# Swapping side chains on a minibinder for an archaeal DUF1640 protein

The target is a DUF1640 domain-containing protein from a Hadesarchaea archaeon, possibly just one domain of it.

Target: MSSGVAASDVIRSMMRMGFSHDEIYDVLTGVGLPGEQIQLLTDRVSAEFHEAKLEPRTSRLGVEVERVFEGAFEELRSELFARMDSVARELEFVKVKLEKLGMQVVELQTLVERWQLSSTSGLSRVRCRRVNRVSTKRKVVKTKN

Starting binder: MTKEEKLRALIQQGKARYIAAAAILLEALDNNTDPRDVEQAFEDFGRSVKRVFLDLLRDLADVLIND

Predicted starting complex, target first:
């Protein structure tokens, strides 16, 4: 395989993978290609994408890399989603607990008001007890988190 | 080694480096609760993965062009 054909295949593969022209340039200078040749080949490959309006030629290199890495990509994705799932479940559990605590706080406030009303004369406290009955405000506390 | 054998060995080495970088990320996620440390772990992973692929592509290009 001539060096020009091999270099074009590398450039094509890197462009399909989403690497920038600067990254392509750095790789190819690293293997000894002259910068002027790299620019010419990169421009030619770019023109292939635009001129033919066809999908770039399939890269044997890109296909082999993708084949070998596929399982590792899938494994990491699976592990990350499992951890995201675990966090989501923990957050839902905490949310439920906080809602219950909020309801308990409202209920306790209601009880304290009733005890205060019971320990004083009941005349003025009858109206306060009616207002205290609105302590279904547990619904409101629940919606306010 | 044949050219094809060299290419396959390099790809396997790159995969091994990717798996190692992923393990570091997963361990960091398991050991850290501070959002700043989690964010740093993802940034470190991104840099490591980019390095893995750039190094791999350089080595593959060297074999294809110079070998």
């Amino acid at each position: 395989m001539s060096s020009g054909v091999a270099a074009s295949d590398v450039i094509r593969s890197m462009m399909r993978m989403g690497f920038s022209h600067d990254e392509i340039y750095d790789v190819l200078t690293g293997v000894g290609l002259p910068g002027e040749q790299i620019q010419l080949l990169t421009d030619r490959v770019s023109a292939e994408f635009h001129e033919a309006k066809l999908e770039p030629r399939t890269s044997r290199l890109g296909v082999e890399v993708e084949r070998v890495f596929e399982g590792a990509f899938e494994e990491l994705r699976s592990e990350l989603f499992a951890r995201m799932d675990s966090v989501a479940r923990e957050l839902e559990f905490v949310k439920v607990k906080l809602e219950k605590l909020g309801m308990q706080v409202v209920e306790l406030q209601t009880l304290v008001e009733r005890w205060q009303l019971s320990s004083t004369s009941g005349l003025s406290r009858v109206r306060c007890r009616r207002v205290n009955r609105v302590s279904t405000k547990r619904k409101v506390v629940k919606t306010k988190n | 080694m044949t050219k094809e054998e060299k290419l396959r060995a390099l790809i396997q080495q790159g995969k091994a480096r990717y798996i190692a970088a992923a393990a570091i990320l997963l361990e960091a996620l398991d050991n850290n609760t501070d959002p700043r440390d989690v964010e740093q772990a993802f940034e470190d992973f991104g840099r490591s993965v980019k390095r893995v692929f750039l190094d791999l592509l350089r080595d593959l290009a060297d074999v294809l062009i110079n070998d």

All structures and outcomes here are computed predictions of binding, not measurements.

## What does Leu54→Ile do?

The design ranks about the same. Both side chains lie against the target's Phe19 from the binder's second helix, so either hydrophobic shape seems to serve. The starting sequence remains the working design.

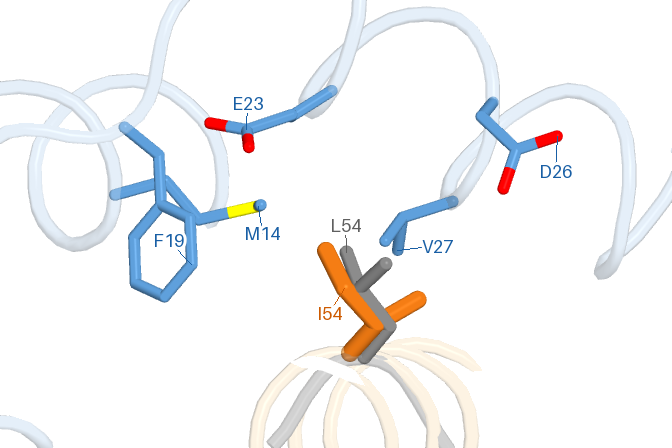
Leu54→Ile near target Phe19, Glu23 and Val27, with the old side chain gray, the new one orange and target residues blue. Dashes in these pictures mark polar contacts in a single prediction; the description keeps to bonds found in a majority of the models.

## How does Phe42→Met + Ile65→Thr fare?

It ranks far lower and is dropped. In the second helix, Phe42 only grazes target Leu80, while Ile65 nestles against target Ala7 and Leu33. The variant has no reliable pose. Polar threonine may suit that greasy patch poorly, but either swap could be responsible.

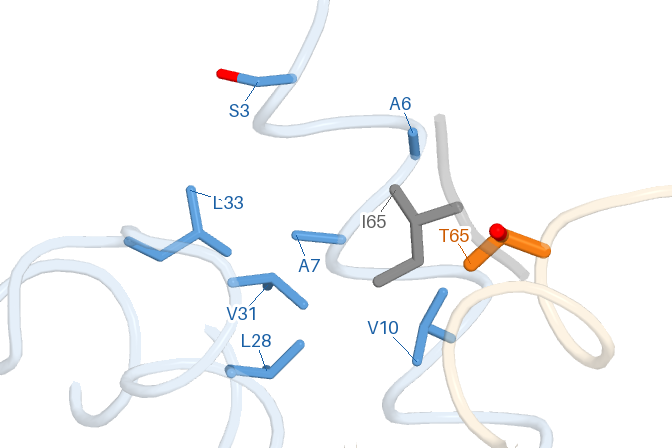
Ile65→Thr among target Ala7, Val10 and Leu33.

## What comes of Ile11→Ser + Asn66→Gln?

The ranking falls steeply, so neither swap stays. Ile11, in the first helix, covers target Glu64, Val65, Val68 and Phe69, and Asn66 hydrogen-bonds to the backbone of target Val31. Serine offers much less hydrophobic surface, and longer glutamine could misplace that bond. With the variant's position uncertain, both explanations are guesses.

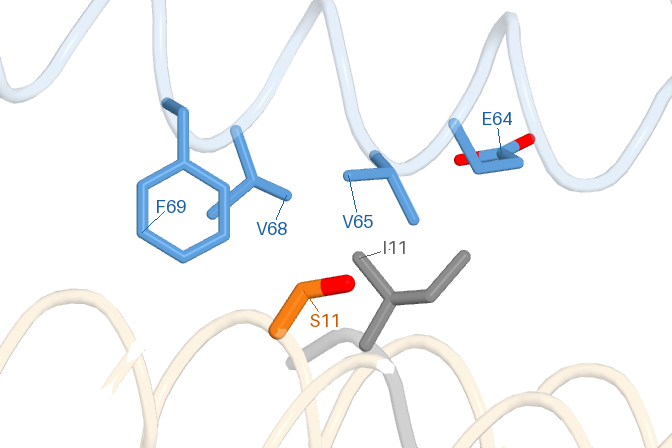
Ile11→Ser beside target Glu64, Val65, Val68 and Phe69.

## Does Leu64→Ile make a difference?

Yes, it ranks much lower and is discarded. Leu64, late in the second helix, rests on target Leu61, and the isoleucine version finds no dependable placement. Isoleucine is equally hydrophobic but branches closer to the backbone, which suggests that shape matters here.

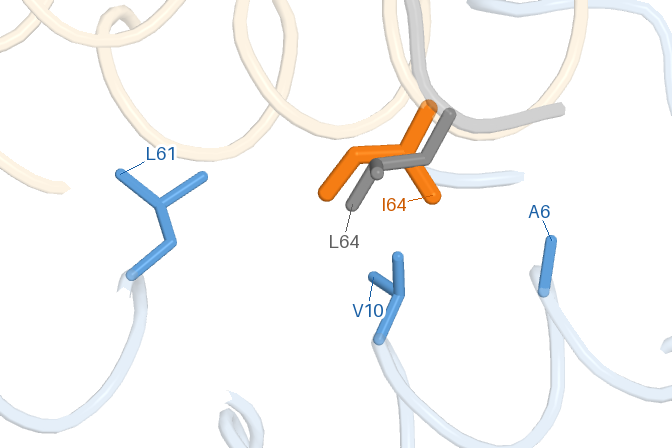
Leu64→Ile near target Ala6, Val10 and Leu61.

## Where does Lys15→Arg + Asp30→Glu land?

Lower than the working design, which stands. Along the first helix, Lys15 lies across target Val68 and Phe69, and Asp30 forms a salt bridge with target Arg83. Both swaps preserve charge, yet the predicted pose becomes uncertain. Altered reach at either site may be the cause.

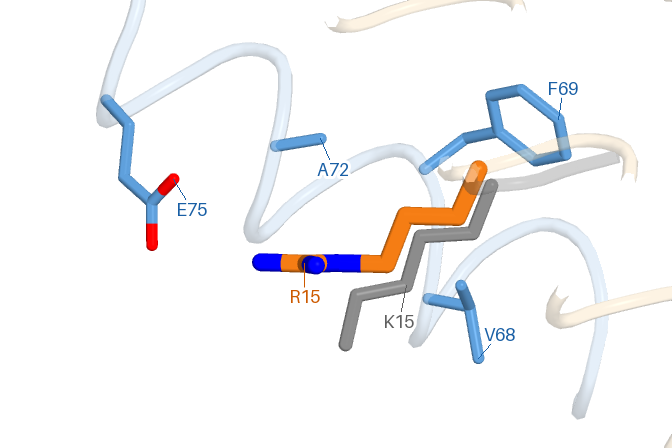
Lys15→Arg beside target Val68, Phe69 and Ala72.

## What about Ile19→Tyr + Leu64→His?

This pair ranks lower, lacks a trustworthy pose and is set aside. Rings replace Ile19, which meets target Ala72 from the first helix, and Leu64, which meets target Leu61. Given the earlier step at 64, histidine is a suspect, though tyrosine may contribute.

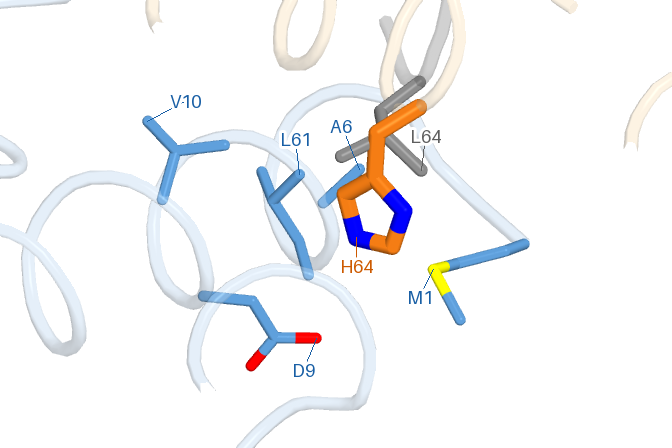
Leu64→His near target Ala6, Val10 and Leu61.

## What happens with Leu7→Lys + Lys50→Arg?

The pair ranks higher and becomes the working design. Leu7, early in the first helix, has no consistent partner, whereas Lys7 lies along target Glu64 and forms a salt bridge with it. In the second helix, Arg50 keeps lysine's bridge to target Glu23 and adds contact with target Phe19. Either gain could explain the rise.

Elsewhere, target Met17 trades binder Leu57 for Phe53, and binder Glu4 ends up near the like-charged target Glu64.

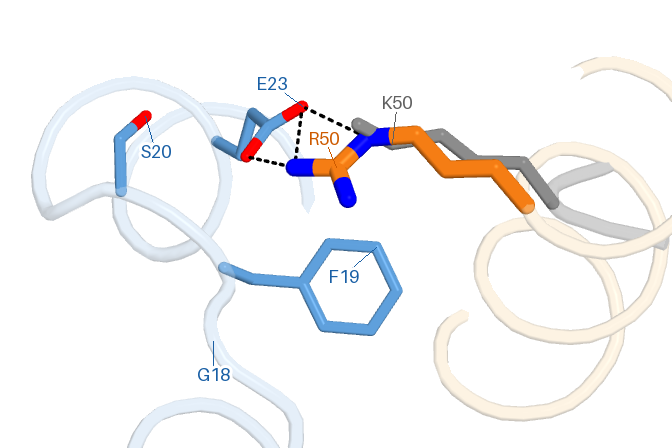
Lys50→Arg beside target Phe19, Ser20 and Glu23.

## How does Arg50→Val compare?

It ranks far lower, so Arg50 stays. Short, uncharged valine holds neither of arginine's target partners, Glu23 and Phe19. The binder also shifts: its Ile11 loses target Glu64 and Phe69, and its Lys15 loses Phe69 too. A long, positive side chain at 50 probably helps anchor the whole arrangement.

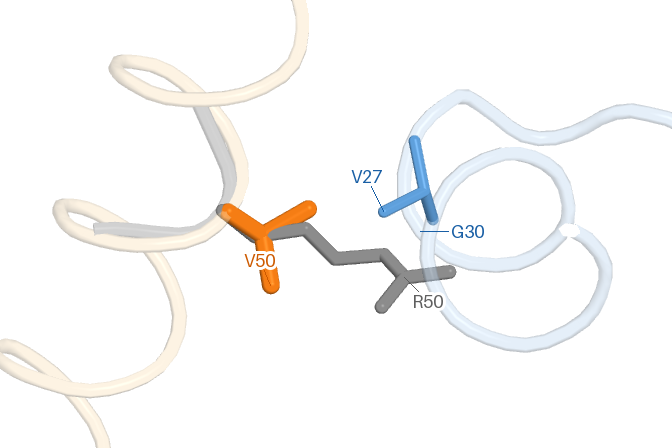
Arg50→Val with target Val27 and Gly30, the old binder overlaid on the new pose.

## Does Gln12→Met matter?

It does: the design ranks much lower, with no convincing pose, and Gln12 is retained. This first-helix residue merely brushes target Val68, so its contacts do not explain the drop.

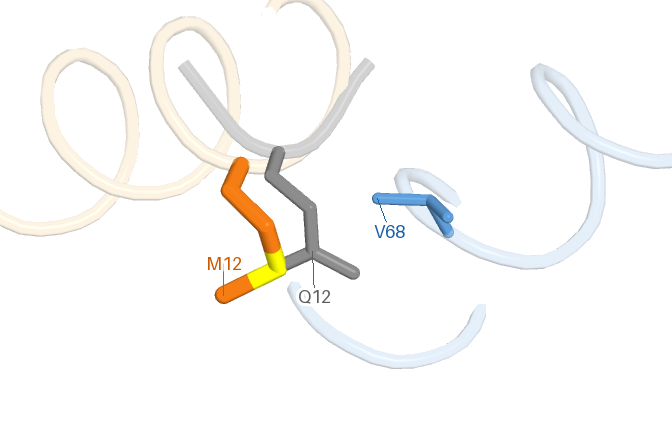
Gln12→Met next to target Val68.

## What follows from Lys15→Gln + Phe42→Trp?

A far lower ranking, and both swaps are abandoned. In the working design, Lys15 spans target Val68, Phe69 and Ala72, and Phe42 sits against target Leu80. Glutamine has a shorter nonpolar stem, and tryptophan needs more room. Either might disturb the fit, but the variant's pose is too uncertain to tell.

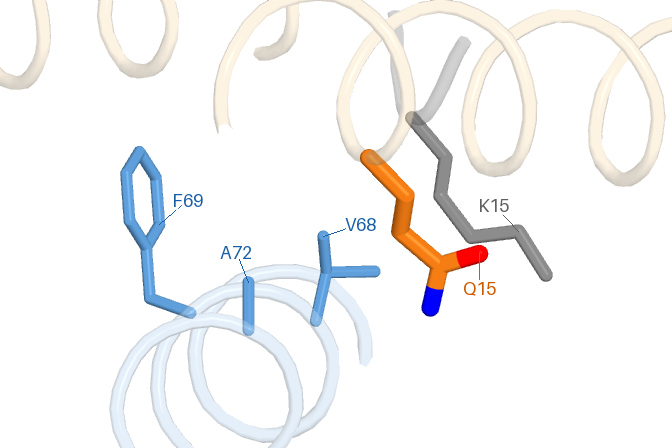
Lys15→Gln beside target Val68, Phe69 and Ala72.

## How does Gly14→Ala + Ala22→Leu turn out?

It ranks far lower and goes no further. Both swaps enlarge small first-helix residues: Gly14 skims target Phe69, and Ala22 fits against target Leu76. No clear pose emerges, perhaps because added bulk at one or both sites holds the helices apart.

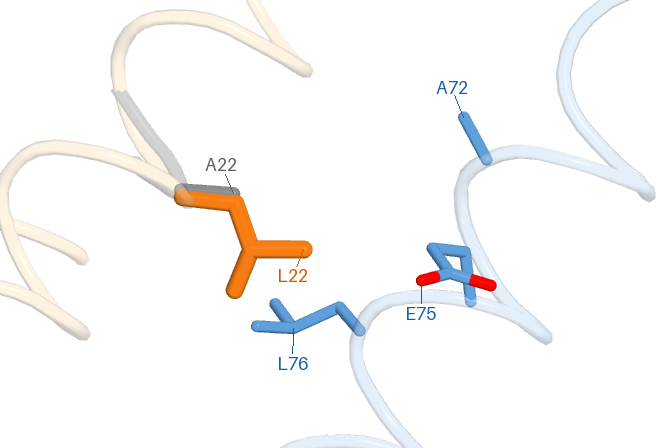
Ala22→Leu near target Ala72, Glu75 and Leu76, the variant overlaid on the earlier design's pose.

## What is the effect of Leu64→Glu?

The design again ranks much lower, and leucine stays. Glutamate puts a charge where the binder meets hydrophobic target Leu61, and the prediction cannot settle on a placement. Together with the isoleucine and histidine variants, this suggests the site wants both leucine's greasiness and its shape.

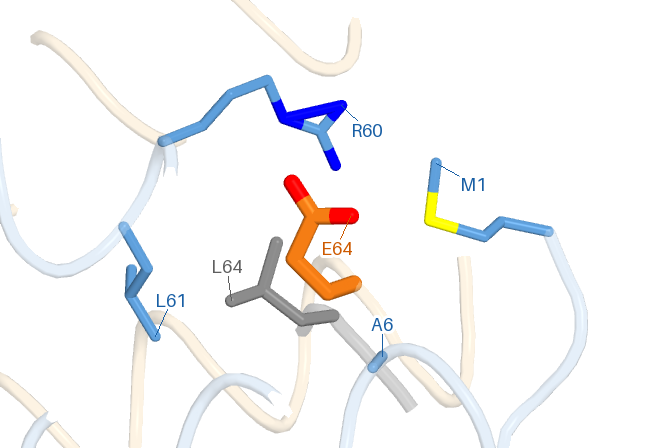
Leu64→Glu near target Ala6, Arg60 and Leu61.

## Where does Leu25→Val + Arg58→Phe rank?

Far lower, leaving the working design unchanged. Leu25, in the first helix, has only glancing contact with target Leu80, while Arg58, in the second, leans on target Val27. Valine is less comfortable in a helix, and phenylalanine replaces a flexible, charged chain with a rigid ring. Without a credible pose, the cause stays open.

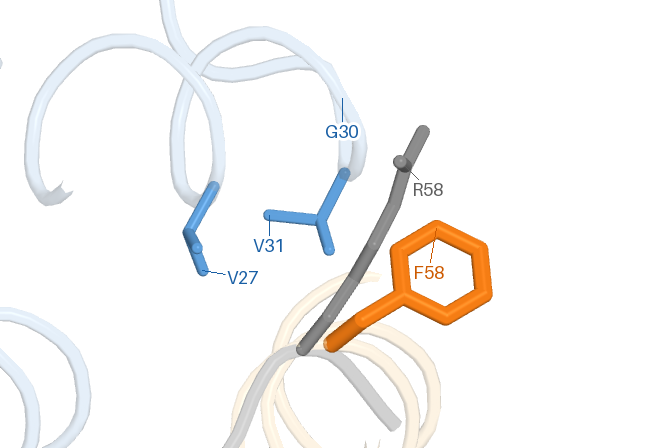
Arg58→Phe near target Val27, Gly30 and Val31, the variant overlaid on the earlier design's pose.

## What does Ile11→Leu bring?

A higher ranking, and Leu11 joins the working design. It keeps isoleucine's contacts with target Glu64, Val65 and Val68 but gives up Phe69. Meanwhile, binder Leu57 takes target Met17 back from Phe53, and binder Ile65 reaches target Ala6.

The local contacts alone do not explain the gain. Leucine may seat the helix better while preserving the hydrophobic bulk that serine lacked.

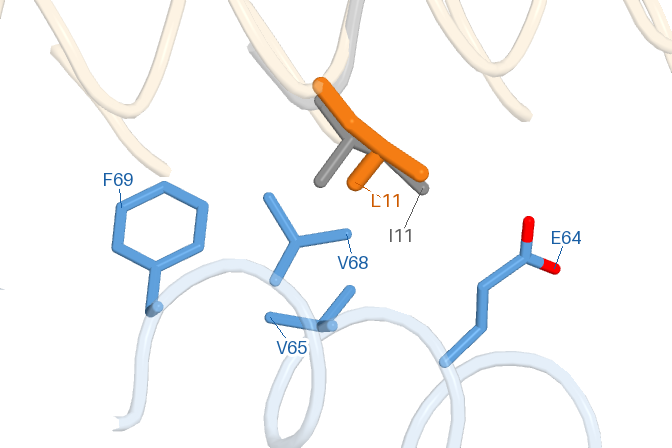
Ile11→Leu beside target Glu64, Val65, Val68 and Phe69.

## Does Asn31→Glu change anything?

The ranking holds about level, and the swap is not adopted. At this end of the first helix, neither residue makes lasting contact with the target, so the new charge presumably has little to act on.

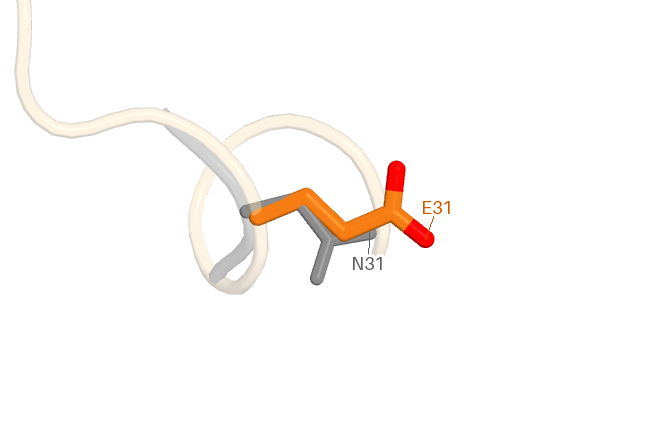
Asn31→Glu, with no target residue close enough to draw.

## How does Ile19→Glu do?

It ranks much like the working design, which keeps Ile19. Both side chains touch target Ala72, and glutamate's nonpolar stem may be enough for that small contact. This tolerance hints that histidine drove the drop with Ile19→Tyr + Leu64→His, though tyrosine is never tested alone.

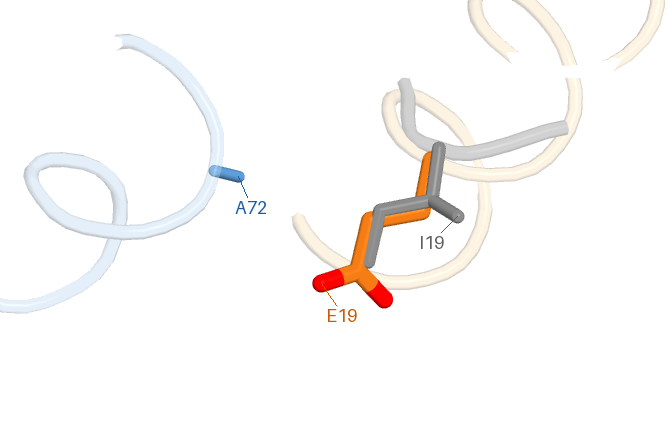
Ile19→Glu next to target Ala72.

## What does Leu57→Phe do?

It ranks higher and is carried forward. From the second helix, Leu57 touches target Met14, Met17 and Phe19. Phenylalanine keeps all of these and extends to target Ser13 and Leu61, so its broad ring probably fills this largely hydrophobic pocket more completely. Binder Phe53 also regains target Met17, and binder Ala61 picks up target Val31, while binder Ile65 lets go of target Ala6.

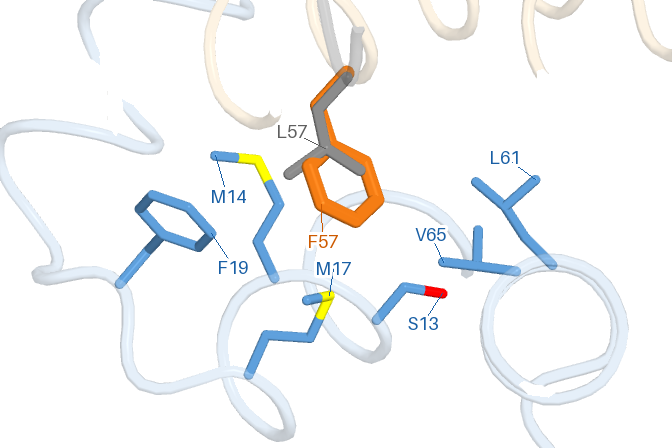
Leu57→Phe among target Ser13, Met14, Met17, Phe19 and Leu61.

## The final design

The best design carries Leu7→Lys + Ile11→Leu + Lys50→Arg + Leu57→Phe. It ranks far higher than the start, and its interface is predicted with confidence.

Final binder: MTKEEKKRALLQQGKARYIAAAAILLEALDNNTDPRDVEQAFEDFGRSVRRVFLDLFRDLADVLIND

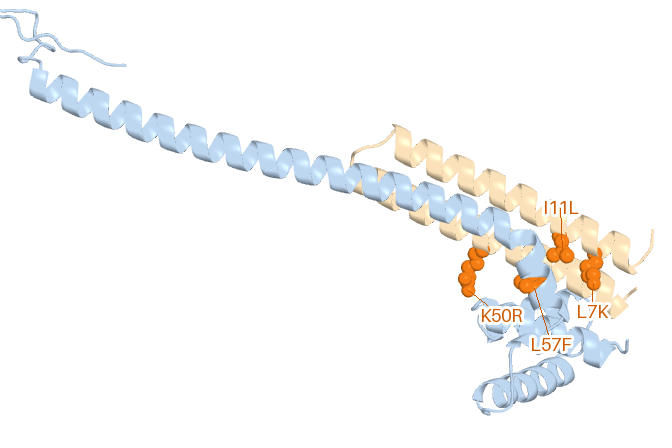
The final complex, target pale blue and binder pale orange, with side chains that differ from the start as orange spheres.

## What does this target want from a binder?

The predictions favor a hydrophobic face shared between two helices. On the binder's first helix, Leu11, the stem of Lys15, Tyr18, Ala22 and Leu26 follow the target from Val65 through Phe69 to Leu76. On the second, aromatic Phe53 and Phe57 cover target Met17 and Phe19, Leu60 and Leu64 meet target Leu61, and Ile65 meets target Ala7 and Leu33. The clearest single-swap lessons are leucine at binder positions 11 and 64 and phenylalanine at 57.

Around that face, the modelled interface pairs opposite charges: binder Lys7 with target Glu64, binder Arg50 with target Glu23, and binder Asp30 with target Arg83. Binder Asn66 adds a hydrogen bond to the target's backbone.

In the binder, the predictions argue against a short, uncharged residue at 50, isoleucine or glutamate at 64, and methionine at 12. Paired swaps also advise caution, less firmly, about polar residues at 11 or 65, extra bulk at 14 or 22, and replacing Lys15 or Phe42. Positions 19, 31 and 54 look more forgiving, each accepting a swap with little change in predicted binding.